# Shaping a minibinder against holo-[acyl-carrier-protein] synthase

Holo-[acyl-carrier-protein] synthase is the enzyme that attaches a phosphopantetheine arm to acyl carrier protein. The version targeted here came from Micrococcales, and the site was a mostly helical surface with an adjoining loop, where hydrophobic side chains lay among charged ones.

Target sequence: MHSTRAGTTMTHPGVLIGCDIHPVFNVVESIDIFGERYLERVFTPAERAACGQAPERLAARYAAKESVLKLLKVPADVAVPWTDIEVGADPNGAPSVILHGEAARIAAELGVTLIELTLSHDGGMAMAVAAALCSSETSGTQHEAVAA

Starting minibinder, 94 residues: SREEEIIEKVAEIILNYEPEDAMIEVANYLRRMGVKDIIAVLKEVYRELDKRYKAIEAEKSEAAKILEEILDRLADIVPALEKLEVLGRSPGEN

This is the structural model for those sequences.
């Protein structure tokens, strides 16, 4: 809970977290069943180029998308395509989150300015953790529902 | 068979409902049939319809086009159901 101040809610920045563990074999199975139809619906062209034919890398990105979906707390009546959440690389080569479309809109409404991401895979499992800070200044230009 | 009945009904729902409604109706149908793992069953439906499609796809018939449409729609539905599962939700939740 954030304490209220005139026009601002940020006594303590909000933190949003999502994490997920995903079996690599689920990605392998989905590729086996659906082929290209699966890949194009879940992964962006950039993600596919970056992962090549390494299912562990694809599964880590899938876990990242799941983590970010949990972090964003997507409203029940909003459809967010998997490809709205893209795993890229920052200038240092570390994994980064690029939001598009509905995911980007929801993040803006939450005041999310940065999503940090870490990925791992081992023993046939992939894991991702996503974390973000919220800012009231980005949640709708002094929209101050905090008093109401 | 029960399996063939499910395949036929899933195909019928997909062809007769708008995309968003088709996902909800398929899930509701399978729940009424007592299916506990809807995603697993839909994957099996896909496998069987894909086999039928590949047997006739070179003919480029209307049947092949219909099967391709059903396969495309199933490929949309399954990842969408997986997304709802991640969010702890059911199709048509309200």
């Amino acid at each position: 809970m954030h304490s209220t101040r005139a026009g601002t809610t940020m006594t303590h920045p909000g933190v949003l977290i999502g994490c997920d563990i995903h079996p690599v074999f689920n990605v392998v199975e989905s590729i086996d069943i659906f082929g290209e139809r699966y890949l194009e619906r879940v992964f962006t062209p950039a993600e596919r180029a970056a992962c090549g034919q390494a299912p562990e890398r694809l599964a880590a990105r899938y876990a990242a998308k799941e983590s970010v979906l949990k972090l964003l707390k997507v409203p029940a009546d909003v459809a967010v395509p998997w490809t709205d959440i893209e795993v890229g690389a920052d200038p240092n080569g570390a994994p980064s989150v690029i939001l598009h479309g509905e995911a980007a809109r929801i993040a803006a409404e939450l005041g999310v300015t940065l999503i940090e991401l870490t990925l791992s895979h081992d023993g046939g499992m992939a894991m991702a953790v996503a974390a973000a800070l919220c800012s009231s200044e980005t949640s709708g230009t002094q929209h101050e529902a905090v008093a109401a | 068979s029960r399996e063939e009945e499910i395949i036929e009904k899933v195909a019928e729902i997909i062809l007769n409902y708008e995309p968003e409604d088709a996902m909800i109706e398929v899930a509701n149908y399978l729940r009424r049939m007592g299916v506990k793992d809807i995603i697993a069953v839909l994957k099996e439906v896909y496998r069987e319809l894909d086999k039928r499609y590949k047997a006739i796809e070179a003919e480029k018939s209307e049947a092949a086009k219909i099967l391709e449409e059903i396969l495309d729609r199933l490929a949309d539905i399954v990842p969408a159901l997986e997304k709802l599962e991640v969010l702890g939700r059911s199709p048509g939740e309200n």

Every structure and binding outcome below was predicted by computation, and none was measured in an assay. A script chose the substitutions, and each design was compared with its parent, the best design up to that point.

## The end of helix 4 and the loop beyond

The first design carried R89E, in the loop after the binder's fourth helix. R89 had hydrogen-bonded to the backbone of target V74 and P75 and rested against A76. The design came out behind in the prediction. Glutamate made no lasting contact, although binder L84 and L87 picked up target A76 and V74, respectively. Arginine can donate hydrogen bonds to backbone carbonyls and glutamate cannot, which probably accounted for the loss.

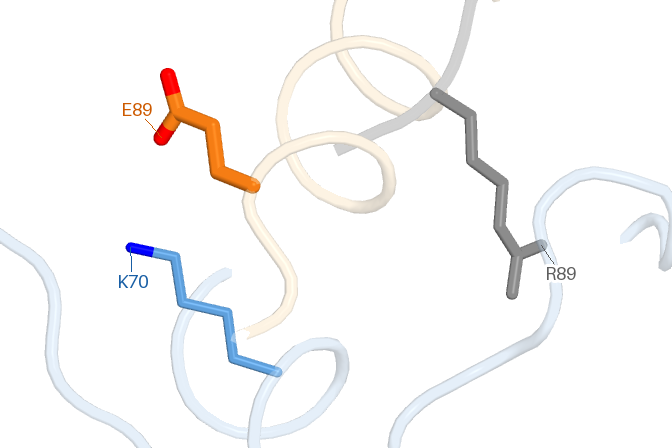
R89E near target K70, with the old side chain in gray, the new one in orange and the target in blue. Only one of the repeated predictions is pictured each time, with dashes for its possible hydrogen bonds; the discussion ignores those that don't recur across predictions.

P79N replaced a helix 4 proline whose backbone had hydrogen-bonded to target W82. The prediction put it far behind the parent. Asparagine also bonded to W82, and binder A75 gained contact with target F34, but binder E82 lost its hydrogen bond to target Y62. A small polar amide may have been a poor match for these partly aromatic surroundings.

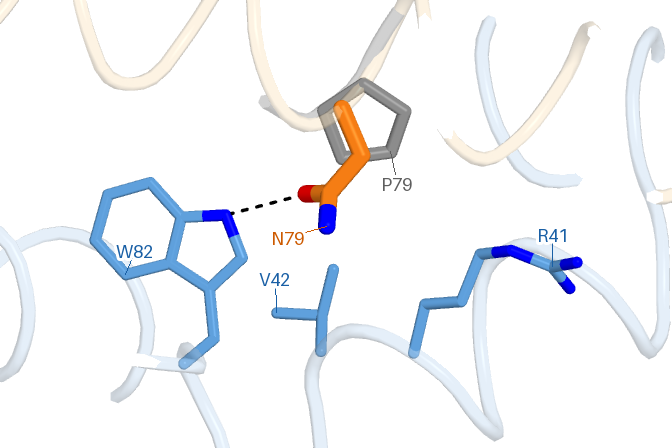
P79N with target R41, V42 and W82.

Near the end of the same helix, V86F changed a valine that had sat against target E66 and K70. This design came out far behind. The ring kept both neighbors and also reached target D20, so the extra contact evidently did not help. A bulky hydrophobic group probably crowded these charged residues or screened them from water.

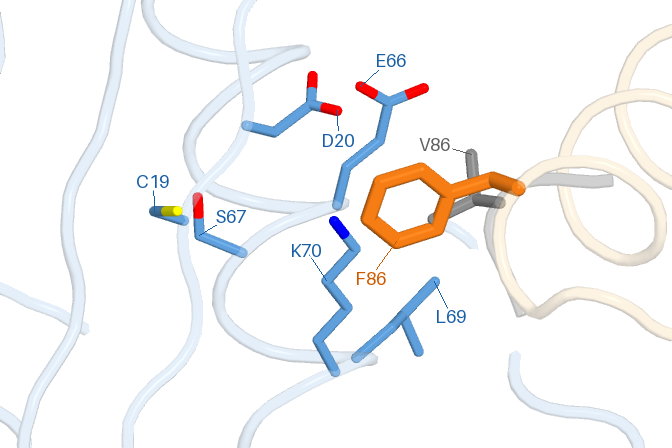
V86F among target D20, E66, L69 and K70.

Next came K83V. The binder's lysine had lain along target L69, V80 and W82, hydrogen-bonding to the backbone of V80. Valine came out ahead in the prediction, and K83V was carried forward. It gave up V80 but kept L69 and W82, while binder V86 gained target L69 and binder L87 gained target V74. A compact, uncharged side chain seems to have let this stretch of helix settle more closely onto the hydrophobic surface.

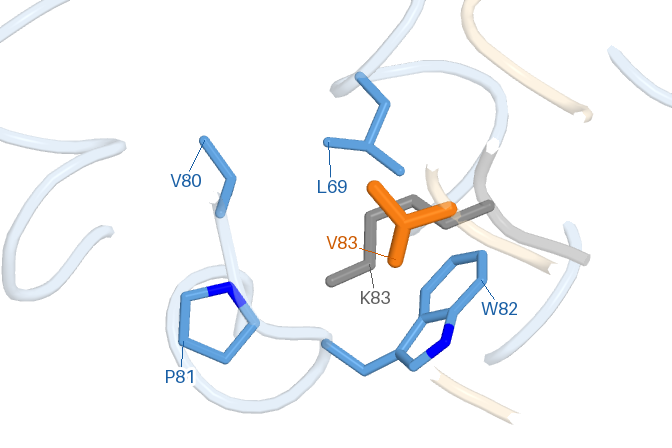
K83V beside target L69, V80, P81 and W82.

In the new parent, binder V86 touched target E66, L69 and K70, and V86A trimmed it to a methyl group. The design fell behind. Alanine reached only E66, suggesting that valine's branches had provided useful packing against the other two.

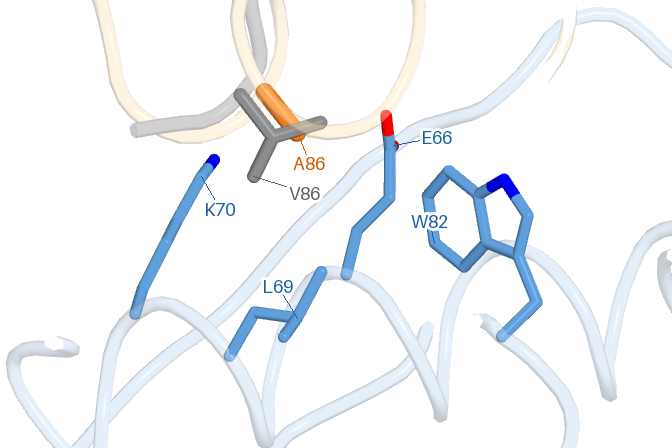
V86A with target E66, L69, K70 and W82.

## Across the face of helices 3 and 4

On binder helix 3, Y46Q replaced a tyrosine that had leaned on target I33 and F34 and hydrogen-bonded to R37. It came out far behind in the prediction, and the binder could not be placed reliably on the target. Glutamine can form hydrogen bonds, but it lacks the broad ring that probably made tyrosine fit this hydrophobic patch.

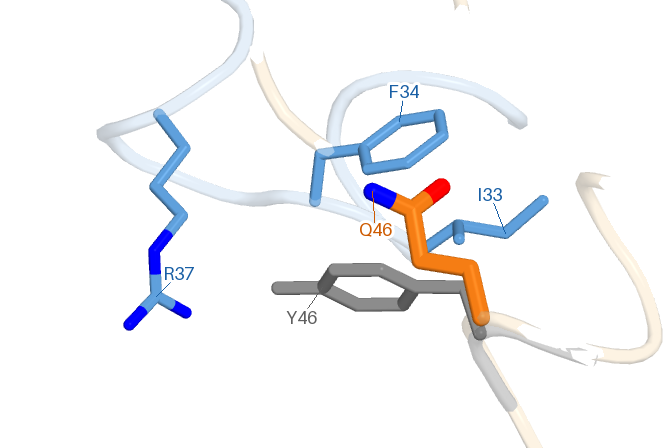
Y46Q overlaid on the parent's pose, with target I33, F34 and R37.

V83F put an aromatic ring where the binder's valine had met target L69 and W82. The result was far behind the parent, with no trustworthy model of the complex. Since the long but flexible lysine had been accommodated here, the likely problem was the ring's rigid width.

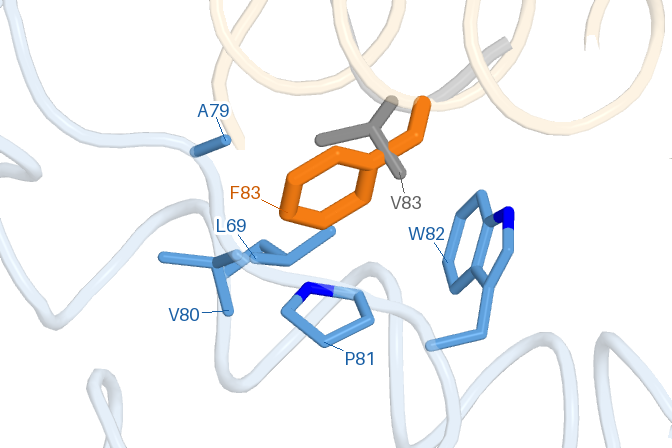
V83F overlaid on the parent's pose, near target L69, V80 and W82.

With V86M, the binder valine next to target E66, L69 and K70 became a longer, more flexible residue. The design came out about level in the prediction, and the parent was kept. The binder, however, adopted a different pose, with methionine against target P23. The tie therefore gave little reason to think that methionine fitted the place valine had occupied.

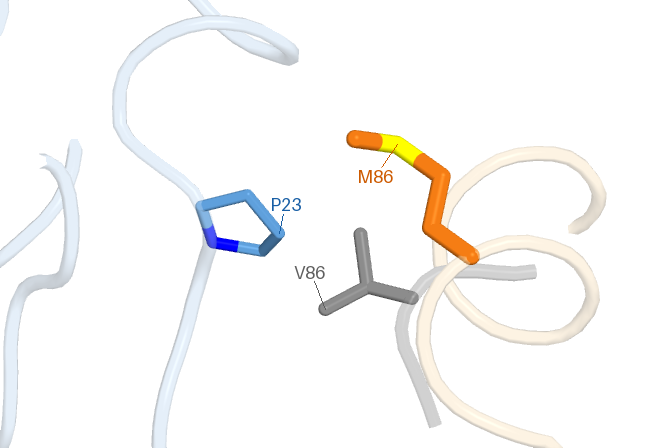
V86M and target P23, with the parent overlaid on the variant's pose.

L71Y altered a helix 4 leucine that had only grazed target R37. This one landed far behind, and its position on the target was uncertain. So slight a contact did not explain the drop. Leucine may instead have helped the binder's own helices pack together.

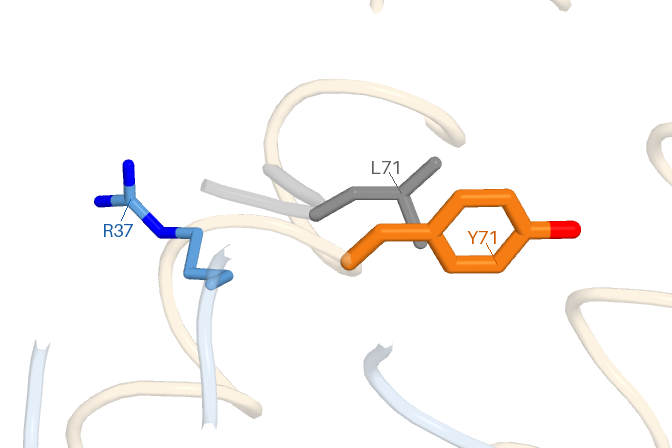
L71Y near target R37.

Y46E placed an acid at the binder tyrosine that had contacted target I33, F34 and R37. In the prediction it trailed the parent by a wide margin, and no dependable binding arrangement emerged. Glutamate could in principle have paired with R37, but taken with the glutamine result, this suggested that polar interactions could not stand in for the ring.

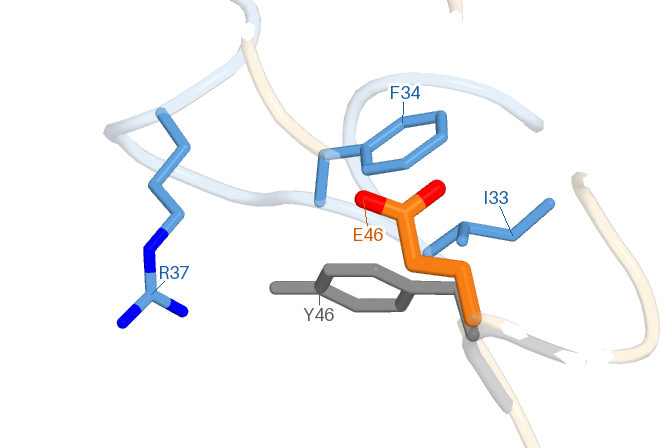
Y46E superimposed on the parent's pose beside target I33, F34 and R37.

L84D introduced a charge at a helix 4 leucine that had no consistent contact with the target. The design finished roughly even with the parent and was not carried forward. Aspartate also stayed clear of the target, so the position probably faced enough solvent to tolerate very different chemistry.

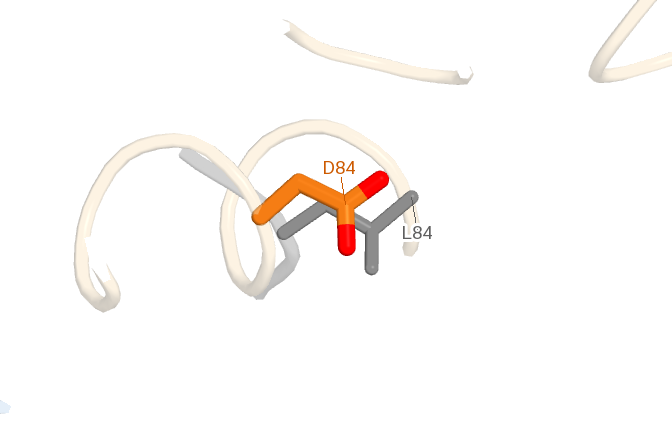
L84D, with no target residue close enough to show.

L71W exchanged the binder leucine at the fringe of target R37 for tryptophan. It came out far behind in the prediction, without a credible placement on the target. As with tyrosine, the interface contacts offered no explanation, though both results would fit a space too tight for a large aromatic group.

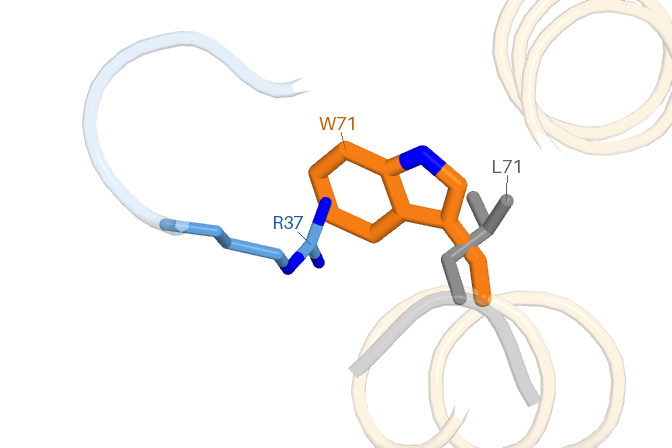
L71W overlaid on the parent's pose, next to target R37.

V83T swapped a methyl for a hydroxyl on the binder valine that lay against target L69 and W82. The prediction left this design far behind and could not settle how it bound. Threonine is nearly the same shape as valine, which pointed to polarity as the cause. Its hydroxyl would have sat directly on the hydrophobic patch, whereas the original lysine had been long enough to carry its polar tip to the target's backbone.

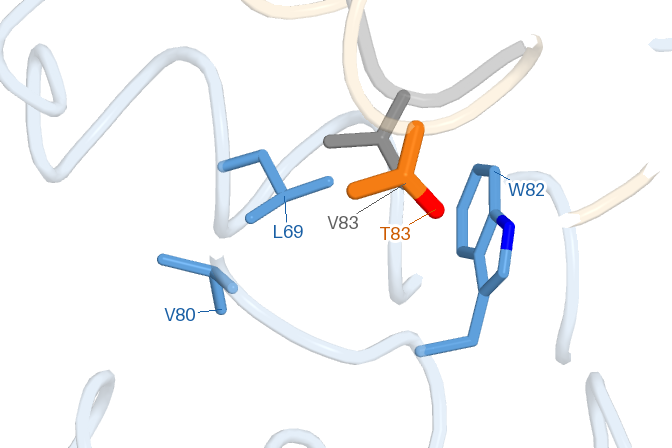
V83T with target L69, V80 and W82.

## Around target F34 and along helix 4

Binder A75 had nestled against target R37 and R41, with a backbone hydrogen bond to R41, and A75W gave it the largest side chain available. The design came out far behind. No reliable complex was modelled, plausibly because the helix ran too close to the target here to admit an indole ring.

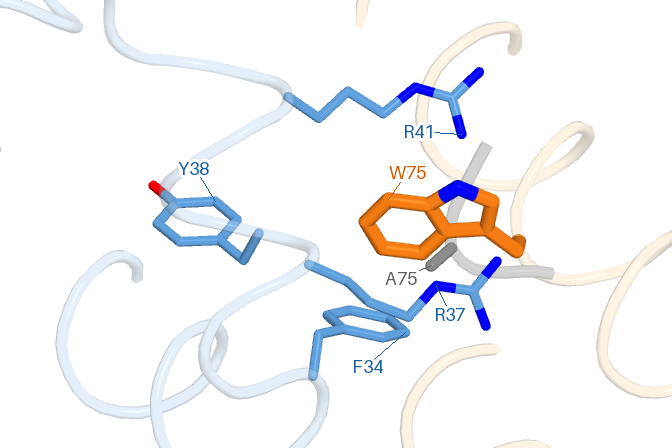
A75W among target F34, R37, Y38 and R41.

Back on helix 3, R47K changed an arginine that touched target I33 in the parent. The two designs were about level in the prediction, so arginine stayed. Lysine made the same contact, presumably because either residue could lay its hydrocarbon stem against the isoleucine.

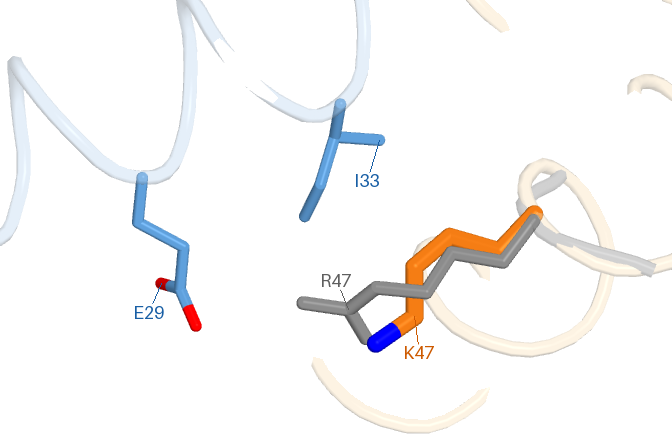
R47K with target E29 and I33.

P79F revisited the binder proline that had made a backbone hydrogen bond to target W82. It came out far ahead in the prediction and joined K83V in the parent. Phenylalanine preserved the backbone bond and packed against target F34, R37, Y38 and R41. Nearby, binder A75 traded its packing on R41 for F34, and binder D76 came to rest against R41. The ring probably filled a pocket of aromatic side chains and arginine stems that proline had left empty, and for which asparagine had been too small and polar.

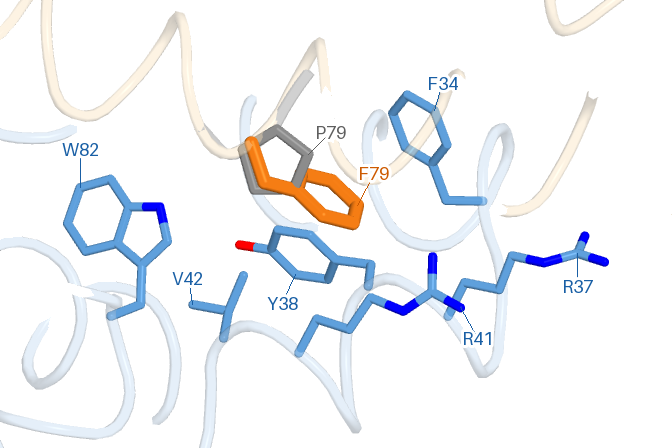
P79F with target F34, R37, Y38, R41 and W82.

On this parent, V86Q brought a polar amide to the binder position bordered by target E66, L69 and K70. The design dropped far behind. Glutamine held on to E66 alone, and farther along the helix, binder D72 lost its backbone hydrogen bond to target R41. Despite its charged neighbors, position 86 appeared to need valine's compact hydrophobic shape in this pose.

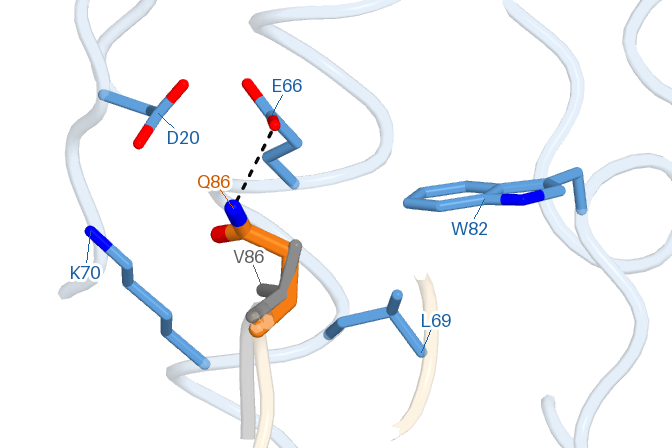
V86Q near target D20, E66, L69 and K70.

A75L enlarged the binder alanine, which by then sat against target F34 and R37. The prediction placed it far behind the parent. Leucine kept both contacts and added target R41, and binder R89 gained target A76. But binder D72 lost its backbone bond to R41, D76 its packing on R41, and V78 its contact with target F34. The larger side chain likely propped the helix away from the surface, in keeping with the tryptophan result.

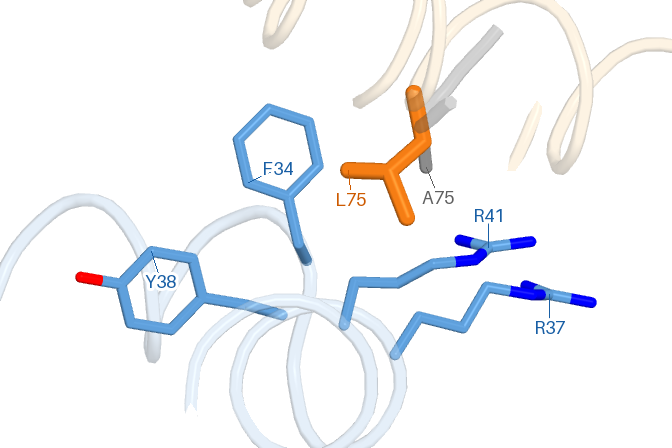
A75L beside target F34, R37, Y38 and R41.

## The interface as a whole

The best design combined K83V+P79F. It came out far ahead of the starting binder in the prediction, and its interface was modelled with confidence.

Final sequence: SREEEIIEKVAEIILNYEPEDAMIEVANYLRRMGVKDIIAVLKEVYRELDKRYKAIEAEKSEAAKILEEILDRLADIVFALEVLEVLGRSPGEN

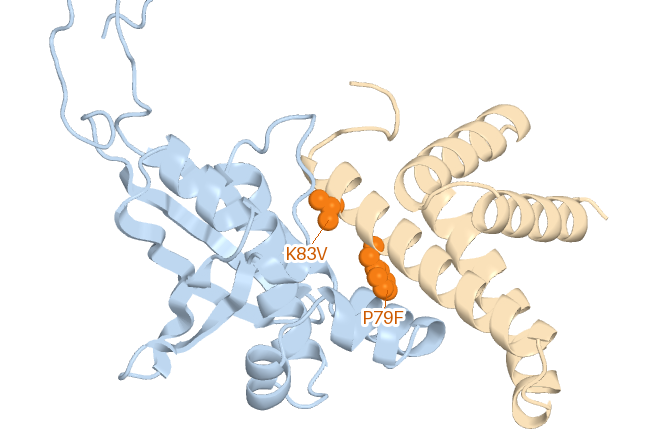
The final complex, with the target in pale blue, the binder in pale orange and the side chains from K83V+P79F as orange spheres.

The predictions favored a binder whose hydrophobic side chains were sized to each part of the site. Aromatic rings suited two places: binder F79 among target F34, R37, Y38 and R41, and binder Y46 over target I33 and F34. Close by, binder position 75 did best as a small alanine. Against target L69 and its neighbors, compact valines were preferred at binder positions 83 and 86.

Polar contacts framed this core. Binder R89 hydrogen-bonded to the backbone of the target's loop and was favored over an acid. Salt bridges linked binder K43 to target E29, binder R47 to target D32, binder D72 to target R37 and R41, and binder D76 to target R41. Of these bridging positions only 47 was varied, and lysine served about as well there.

The predictions argued against short polar replacements at binder positions 46, 79, 83 and 86, against large rings at 71, 83 and 86, and against added bulk at 75. Extra contacts alone did not ensure better predicted binding: a larger side chain helped only where the target appeared to have both room for it and matching chemistry.